The target was a ribosomal RNA adenine methylase transferase N-terminal domain-containing protein from Chlorobiaceae. Its site consisted mostly of loops, with neighboring strand and helix residues.

Target sequence, possibly one domain of the protein: MRKKILFLKKYLKNPQTVGSVIPSSEFLGKAIYKSVKELGQATVIEIGAGTGALTQHISSLNPVLVEIDKEFCALLKKKYPHLNVVNSCALEQLKQINERVGLVVSIPLINNPFKLSFIPLLNDLYSKGLLSWCVIFTYGLTDPLGEVNFENKKRKRFVLQNIPPAHVWVYS

Starting 66-residue minibinder: QELVDLDDLNLSAYSESQVKIIEDEEKGYFVIQITYPDDEGKLLTYQLYFIPDGDLYKYYVKIYEN

Predicted structure:
Amino acid sequence: MRKKILFLKKYLKNPQTVGSVIPSSEFLGKAIYKSVKELGQATVIEIGAGTGALTQHISSLNPVLVEIDKEFCALLKKKYPHLNVVNSCALEQLKQINERVGLVVSIPLINNPFKLSFIPLLNDLYSKGLLSWCVIFTYGLTDPLGEVNFENKKRKRFVLQNIPPAHVWVYS
Amino acid sequence: QELVDLDDLNLSAYSESQVKIIEDEEKGYFVIQITYPDDEGKLLTYQLYFIPDGDLYKYYVKIYEN
Repeated sequence: MRKKILFLKKYLKNPQTVGSVIPSSEFLGKAIYKSVKELGQATVIEIGAGTGALTQHISSLNPVLVEIDKEFCALLKKKYPHLNVVNSCALEQLKQINERVGLVVSIPLINNPFKLSFIPLLNDLYSKGLLSWCVIFTYGLTDPLGEVNFENKKRKRFVLQNIPPAHVWVYS
Repeated sequence: QELVDLDDLNLSAYSESQVKIIEDEEKGYFVIQITYPDDEGKLLTYQLYFIPDGDLYKYYVKIYEN
């Protein structure tokens, strides 16, 4: 312990002497994957997939990728040719759900007016038995969904390796 | 709780003012303190208490708003 502490102190003062770095998104992506695996069977939808930063860590779950940006969709289709990539507004895609799904939310929700339309839709899908769970990450302690009709809400995982530290929330 | 490898923390990605190391050899643990803005721009302070477990560490976290 003492030797490791001395190394960390020296590392902080002379960071150029350290070259071994794991990309921080790997630990967050693995935490999300593990959280989804624990939630049981449902068709997985990732909304706001973007360029696929989190997608790469959940791709083995065969998610449907929903992305509004046409150029990002083209990148996702090229990178994941066997996944279903849907160029659509997330809200419109969610209105069309007719089978049981789980959501990985990759849209930043804190202080985002998207929530005003999103939360009523989640509550409706959940009440109809079409939404099994929702997994979201934040960089803070504020509940990204707030008042929702899910039976269970948990800040399930803390990812200290992420830059910045991240929290994984599970609604089910 | 998962065990953590301290090498995975990538502390060099933080500025020197954002990270503080606090030793307490008498108690058998040490603290890494990280201060960083959250998604709302509020500063959060993470106090990470590390307890050795072989070559890895168990940890405990306290989080404070500044």

The starting binder covered target Tyr139–Thr142 and Phe158–His167 and reached the target's N-terminal segment. All structures and binding outcomes described here were computed, not measured. Each trial modified the best design so far, called the reference. Residues belong to the binder unless marked as the target's.

## Trial 1

The swaps p.Gly28Ile + p.Tyr46Phe + p.Val61Arg were predicted to destabilize the complex greatly, and no reliable pose emerged. Strand residue Tyr46 had hydrogen-bonded to target His167 and the target Tyr139 backbone, Val61 had contacted target Phe158, and Gly28 had grazed target Met1. Removing the hydroxyl or placing charge on a hydrophobic patch could have been responsible.

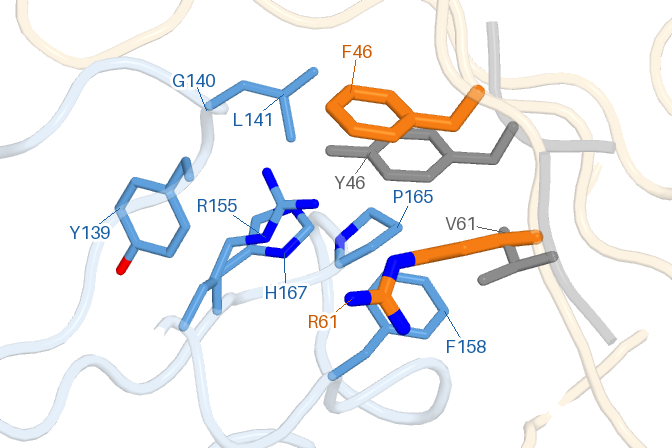
The swaps p.Tyr46Phe + p.Val61Arg overlaid on the earlier pose, with old side chains gray, new ones orange and target residues, including Tyr139, Phe158 and His167, blue. These views use one predicted model apiece and draw its polar contacts as dashes; only those that persist from model to model count as bonds in the text.

## Trial 2

By the score, p.Asp8Ser + p.Leu11Met + p.Phe50Leu was far inferior. Loop residues Asp8 and Leu11 had rested against target Phe27 and target Tyr11/Leu12, respectively, and strand residue Phe50 against target Leu160. The variant could not be placed confidently, so poorer packing remained only a possible cause.

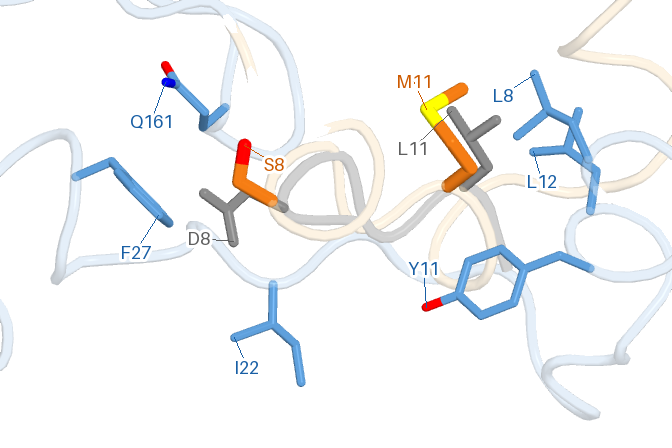
The swaps p.Leu11Met + p.Asp8Ser with target Tyr11, Leu12 and Phe27.

## Trial 3

With p.Ile21Met + p.Tyr59Ile, the design was expected to be a much weaker binder, and its pose was uncertain. On the strands, Ile21 had contacted target Leu8, Lys9 and Leu12, while Tyr59 had covered target Phe158 and Leu160 and hydrogen-bonded to the former's backbone. Isoleucine lacks tyrosine's ring and hydroxyl, which may have mattered.

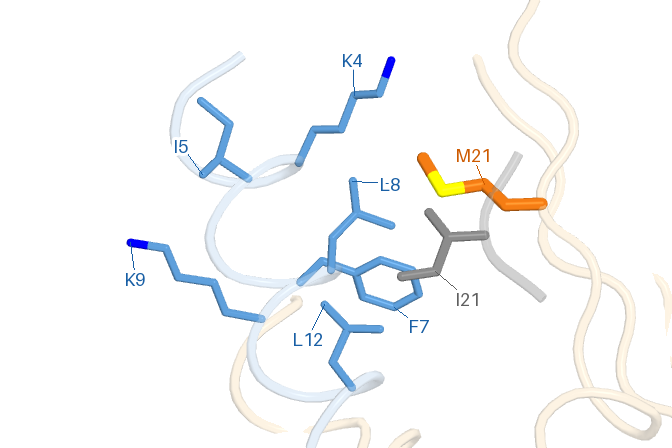
The p.Ile21Met swap with target Leu8, Lys9 and Leu12.

## Trial 4

The pair p.Ser12Phe + p.Ile32Ala was inferior by the score. Loop residue 12 exchanged target Pro15 for target Phe7 and Leu8, still contacting and hydrogen-bonding to target Tyr11. Strand residue 32 lost a marginal contact with target Leu8, and Glu2 its salt bridge to target Lys34. Alanine may also have loosened the binder's own packing.

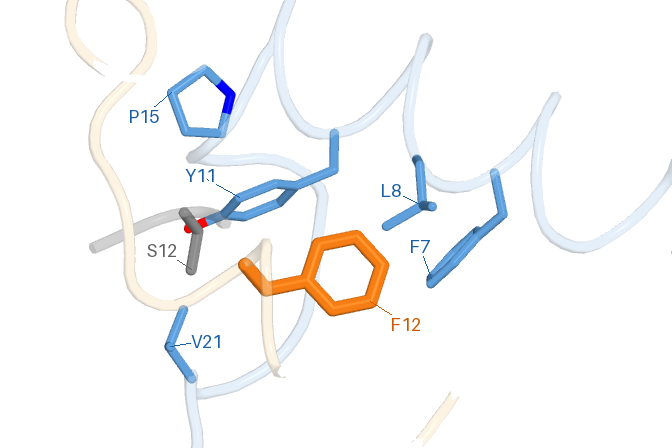
The p.Ser12Phe swap with target Phe7, Leu8 and Tyr11.

## Trial 5

Combining p.Glu2Gln + p.Tyr14Phe + p.Phe30Trp was predicted to destabilize the complex severely, leaving no dependable pose. Glutamine removed the charge paired with target Lys34, and phenylalanine the hydroxyl that presumably bonded the target Asn162 backbone. Tryptophan enlarged a strand residue that had lain against target Met1, Ile5 and Leu8. Any of these could have contributed.

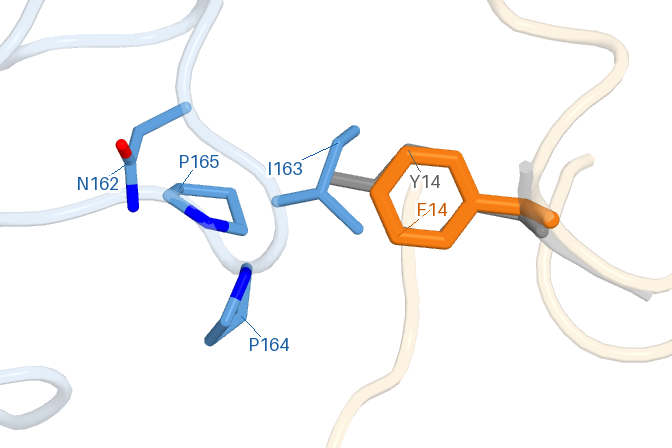
The p.Tyr14Phe swap overlaid on the earlier pose, with target Asn162–Pro165.

## Trial 6

A much weaker binder was expected from p.Leu11Pro + p.Asp38Gly + p.Leu44Tyr. Leu11 had contacted target Tyr11 and Leu12, and strand residues Asp38 and Leu44 had both met target Gly140. No trustworthy pose was obtained. Proline restricts a backbone whereas glycine loosens it, so the binder's shape may have suffered.

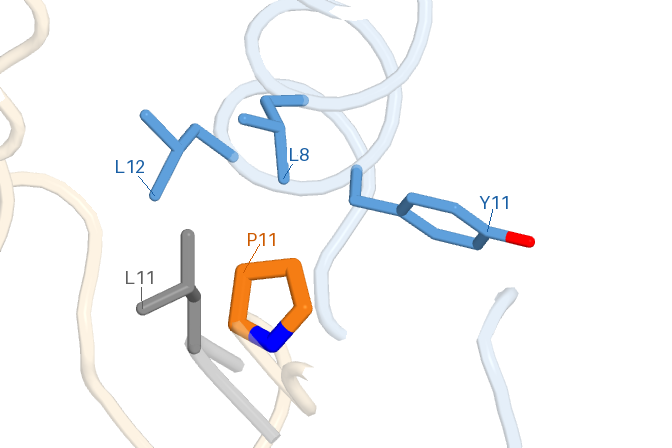
The p.Leu11Pro swap with target Leu8, Tyr11 and Leu12.

## Trial 7

The variant p.Asp8Trp + p.Tyr46Asn was far inferior by the score and lacked a reliable pose. Tryptophan added bulk where Asp8 had met target Phe27. Asparagine was probably too short to reproduce Tyr46's hydrogen bonds and its packing against target Phe158 and Pro165, although neither swap was tested alone.

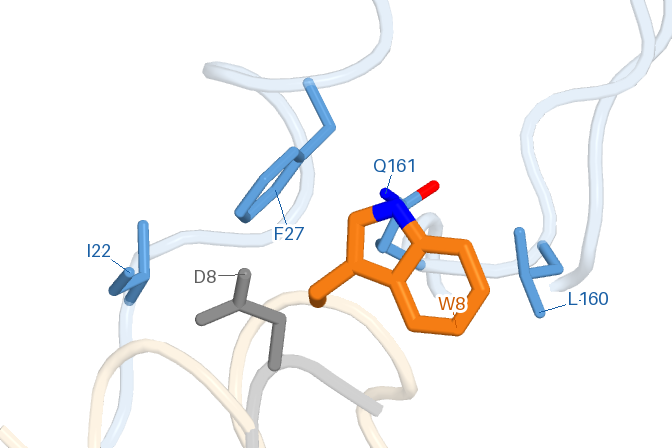
The p.Asp8Trp swap overlaid on the earlier pose, with target Phe27, Leu160 and Gln161.

## Trial 8

Together, p.Tyr14Met + p.Phe30Ile were predicted to destabilize the complex greatly. Loop residue 14 kept target Ile163 but lost target Pro165 and the hydrogen bond to target Asn162. Residue 30 retained only target Ile5, and Asp7's salt bridge to target Lys4 disappeared. The aliphatic replacements apparently covered less surface than the rings had.

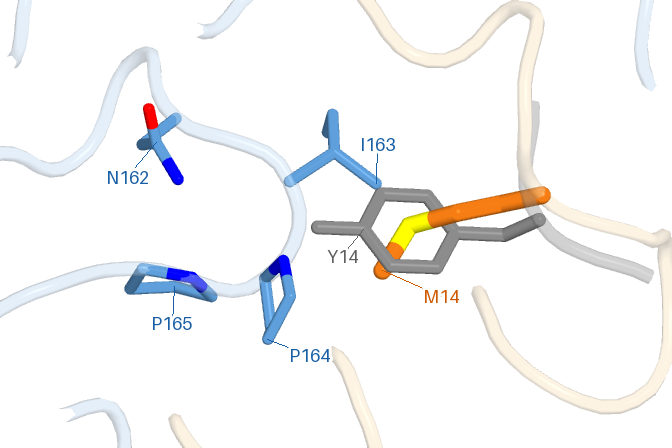
The p.Tyr14Met swap with target Asn162–Pro165.

## Trial 9

The variant p.Glu23Arg + p.Tyr29His + p.Tyr36Val was superior by the score and became the reference. Strand residues 23 and 29 no longer steadily touched target Ile5 and Met1, respectively, while Val36 preserved packing against target Pro164. Asp39 gained contact with target Thr138, but salt bridges to target Lys34 and Arg2 were lost. These contacts did not clearly explain the improvement.

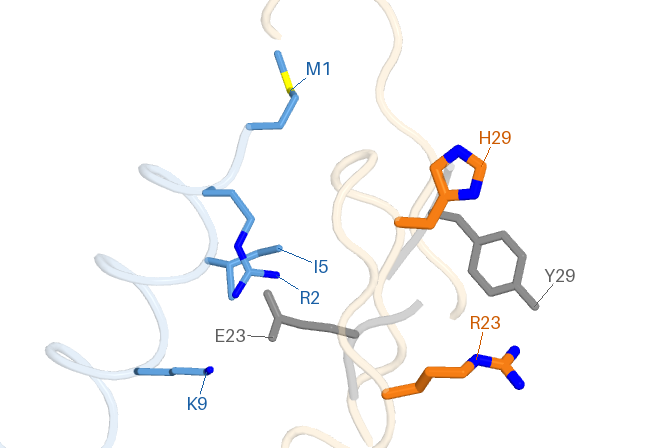
The swaps p.Glu23Arg + p.Tyr29His with target Met1, Arg2 and Ile5.

## Trial 10

Introducing p.Val4Tyr + p.Leu6Asn + p.Glu26Asp was expected to give a much weaker binder, with no dependable pose. These loop positions had only brushed the target: Val4 at target Leu160/Gln161, Leu6 at target Lys4/Leu8, and Glu26 at target Arg2. Such light contacts left the large decline unexplained.

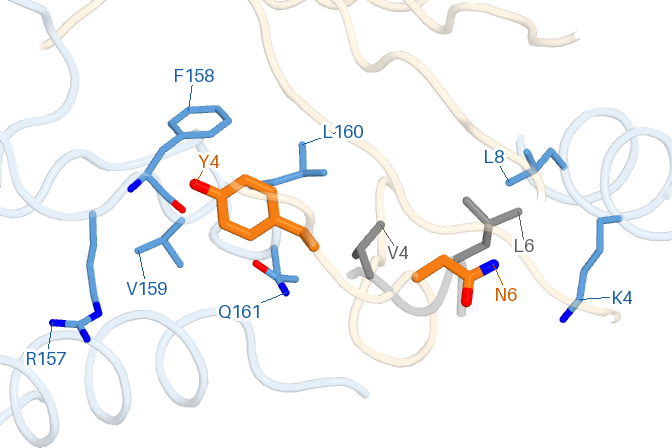
The swaps p.Val4Tyr + p.Leu6Asn overlaid on the earlier pose, with target Lys4, Leu8, Leu160 and Gln161.

## Trial 11

For p.Ile21Gly + p.Asp39Leu, the prediction was a strongly destabilized complex of uncertain geometry. Loop residue Asp39 had contacted target Ile110, Thr138 and Tyr139 and hydrogen-bonded to the backbone of target Tyr139 and Gly140, bonds a leucine side chain cannot make. Glycine removed the side chain touching target Lys9 and may have weakened the first strand.

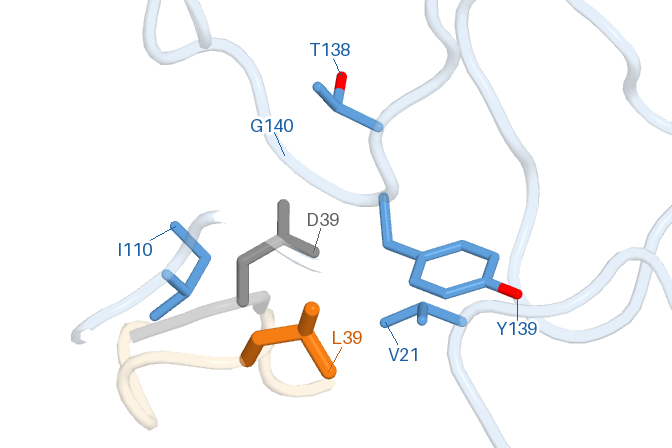
The p.Asp39Leu swap with target Ile110 and Thr138–Gly140.

## Trial 12

By the score, p.Lys27Phe + p.Ile63Leu was inferior. Loop residue 27 had no stable target contact in either form, and strand residue 63 stayed against target Leu141. Leu44 also gained that contact, and Leu11 reached target Leu8, so the interface offered no evident reason for the decline.

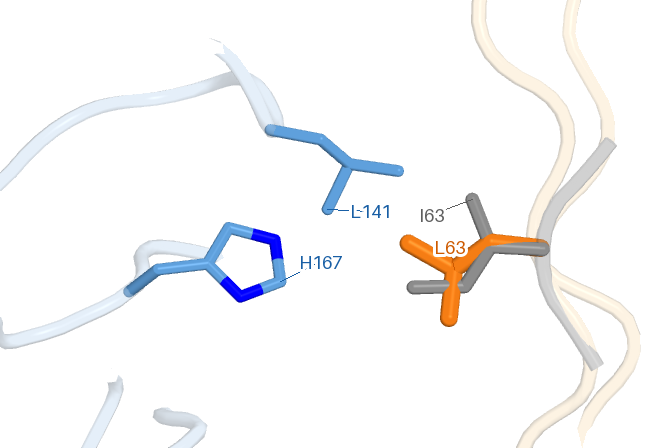
The p.Ile63Leu swap with target Leu141 and His167.

## Trial 13

The pair p.Glu26Lys + p.Pro52Met was predicted to stabilize the complex and was carried into the reference. Loop residue 26 lost its faint contact with target Arg2, residue 52 left target Met1, and Asp8 gained target Gln161. Neither new side chain steadily engaged the target, suggesting an indirect benefit, perhaps from replacing a proline in a strand.

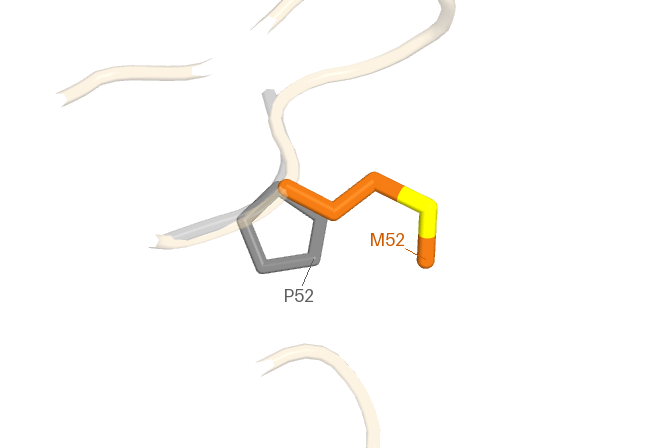
The p.Pro52Met swap, with the old binder overlaid on the new pose and no target residue near enough to draw.

## Trial 14

With p.Ser12Gly + p.Ser17Asp, the score was essentially unchanged, and the reference was retained. By this stage neither loop serine held a persistent target contact. Gly12 grazed target Tyr11 and Pro15, while Asp17 stayed unengaged. New packing of Ile21 against target Leu12 and Phe30 against target Leu8 brought no evident net benefit.

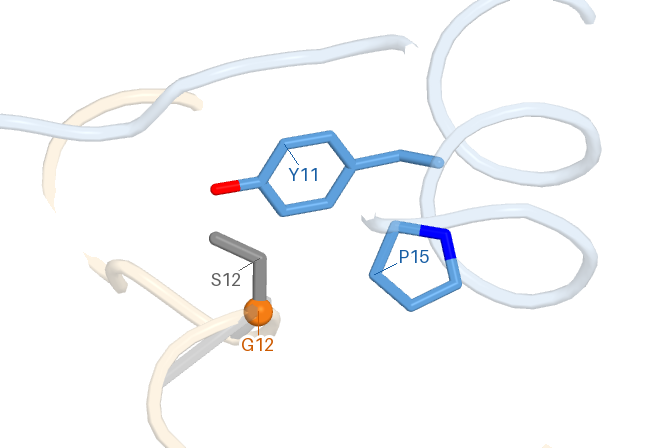
The p.Ser12Gly swap beside target Tyr11 and Pro15, with the old binder overlaid on the new pose.

## Trial 15

The design carrying p.Phe50Leu + p.Glu65Asp was expected to be a much weaker binder. Residue 50 lost target Leu160, strand residue 65 lost its slight contact with target Leu141, the pose shifted, and Asp8 left target Gln161. Since p.Phe50Leu also featured in trial 2, the ring's reach may have been important, though this swap was never isolated.

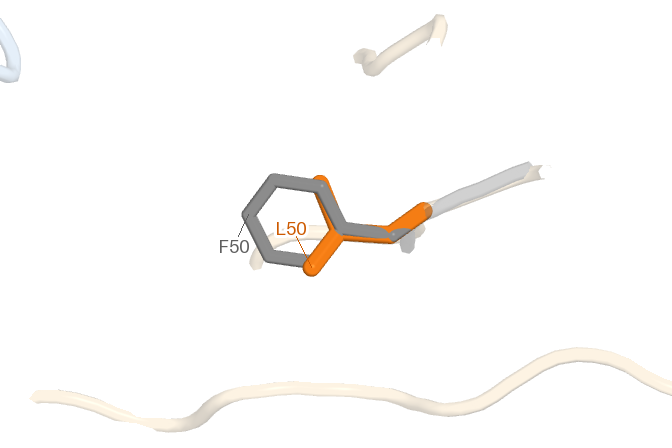
The p.Phe50Leu swap, with the old binder overlaid on the new pose and no target residue near enough to draw.

## Trial 16

The combination p.Asn10Ser + p.Asp39Glu + p.Tyr59Thr was far inferior by the score and could not be placed reliably. Loop residue Asn10 had only skimmed target Ile163. Glutamate kept Asp39's charge but may have been too long for the target Tyr139–Gly140 backbone, while threonine removed the ring covering target Phe158 and Leu160.

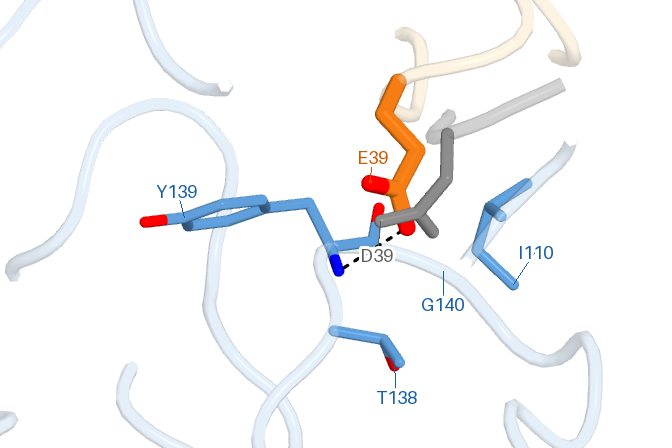
The p.Asp39Glu swap with target Ile110 and Thr138–Gly140.

## Final design and target preferences

The best design came from trial 13 and carried p.Glu23Arg + p.Glu26Lys + p.Tyr29His + p.Tyr36Val + p.Pro52Met. It was far superior to the start by the score, and its interface was confidently predicted.

Final sequence: QELVDLDDLNLSAYSESQVKIIRDEKKGHFVIQITVPDDEGKLLTYQLYFIMDGDLYKYYVKIYEN

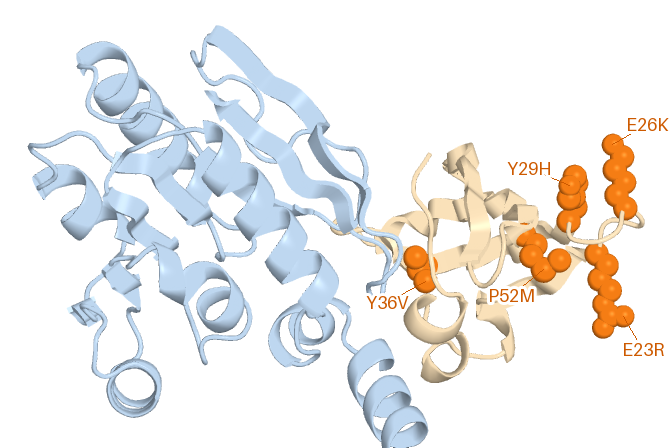
The final complex, with the target pale blue, the binder pale orange and side chains differing from the start as orange spheres.

The predictions favored hydrophobic coverage of target Phe158 and Leu160, supplied by aromatic Phe50 and Tyr59 and aliphatic Leu9, Leu48 and Val61. Leu44 and Ile63 covered target Gly140 and Leu141, Asp8 met target Phe27 and Gln161, and valine sufficed at position 36 against target Pro164.

They also favored polar groups matched to the target's loop backbone: short Asp39 at target Tyr139/Gly140, Tyr14 at target Asn162, and Tyr46 at target Tyr139. Both tyrosines also lay against target Pro165, and further hydrogen bonds joined Tyr46 to target His167 and Glu40 to target Thr142. Steady contact with the target's N-terminal segment and the initial salt bridges appeared dispensable.

Designs that replaced Asp8, Asp39 or the aromatic residues at 14, 46, 50 and 59 were disfavored, even with similar side chains, as were those placing glycine in a strand. Because swaps always came in groups, these position-specific preferences remained inferences.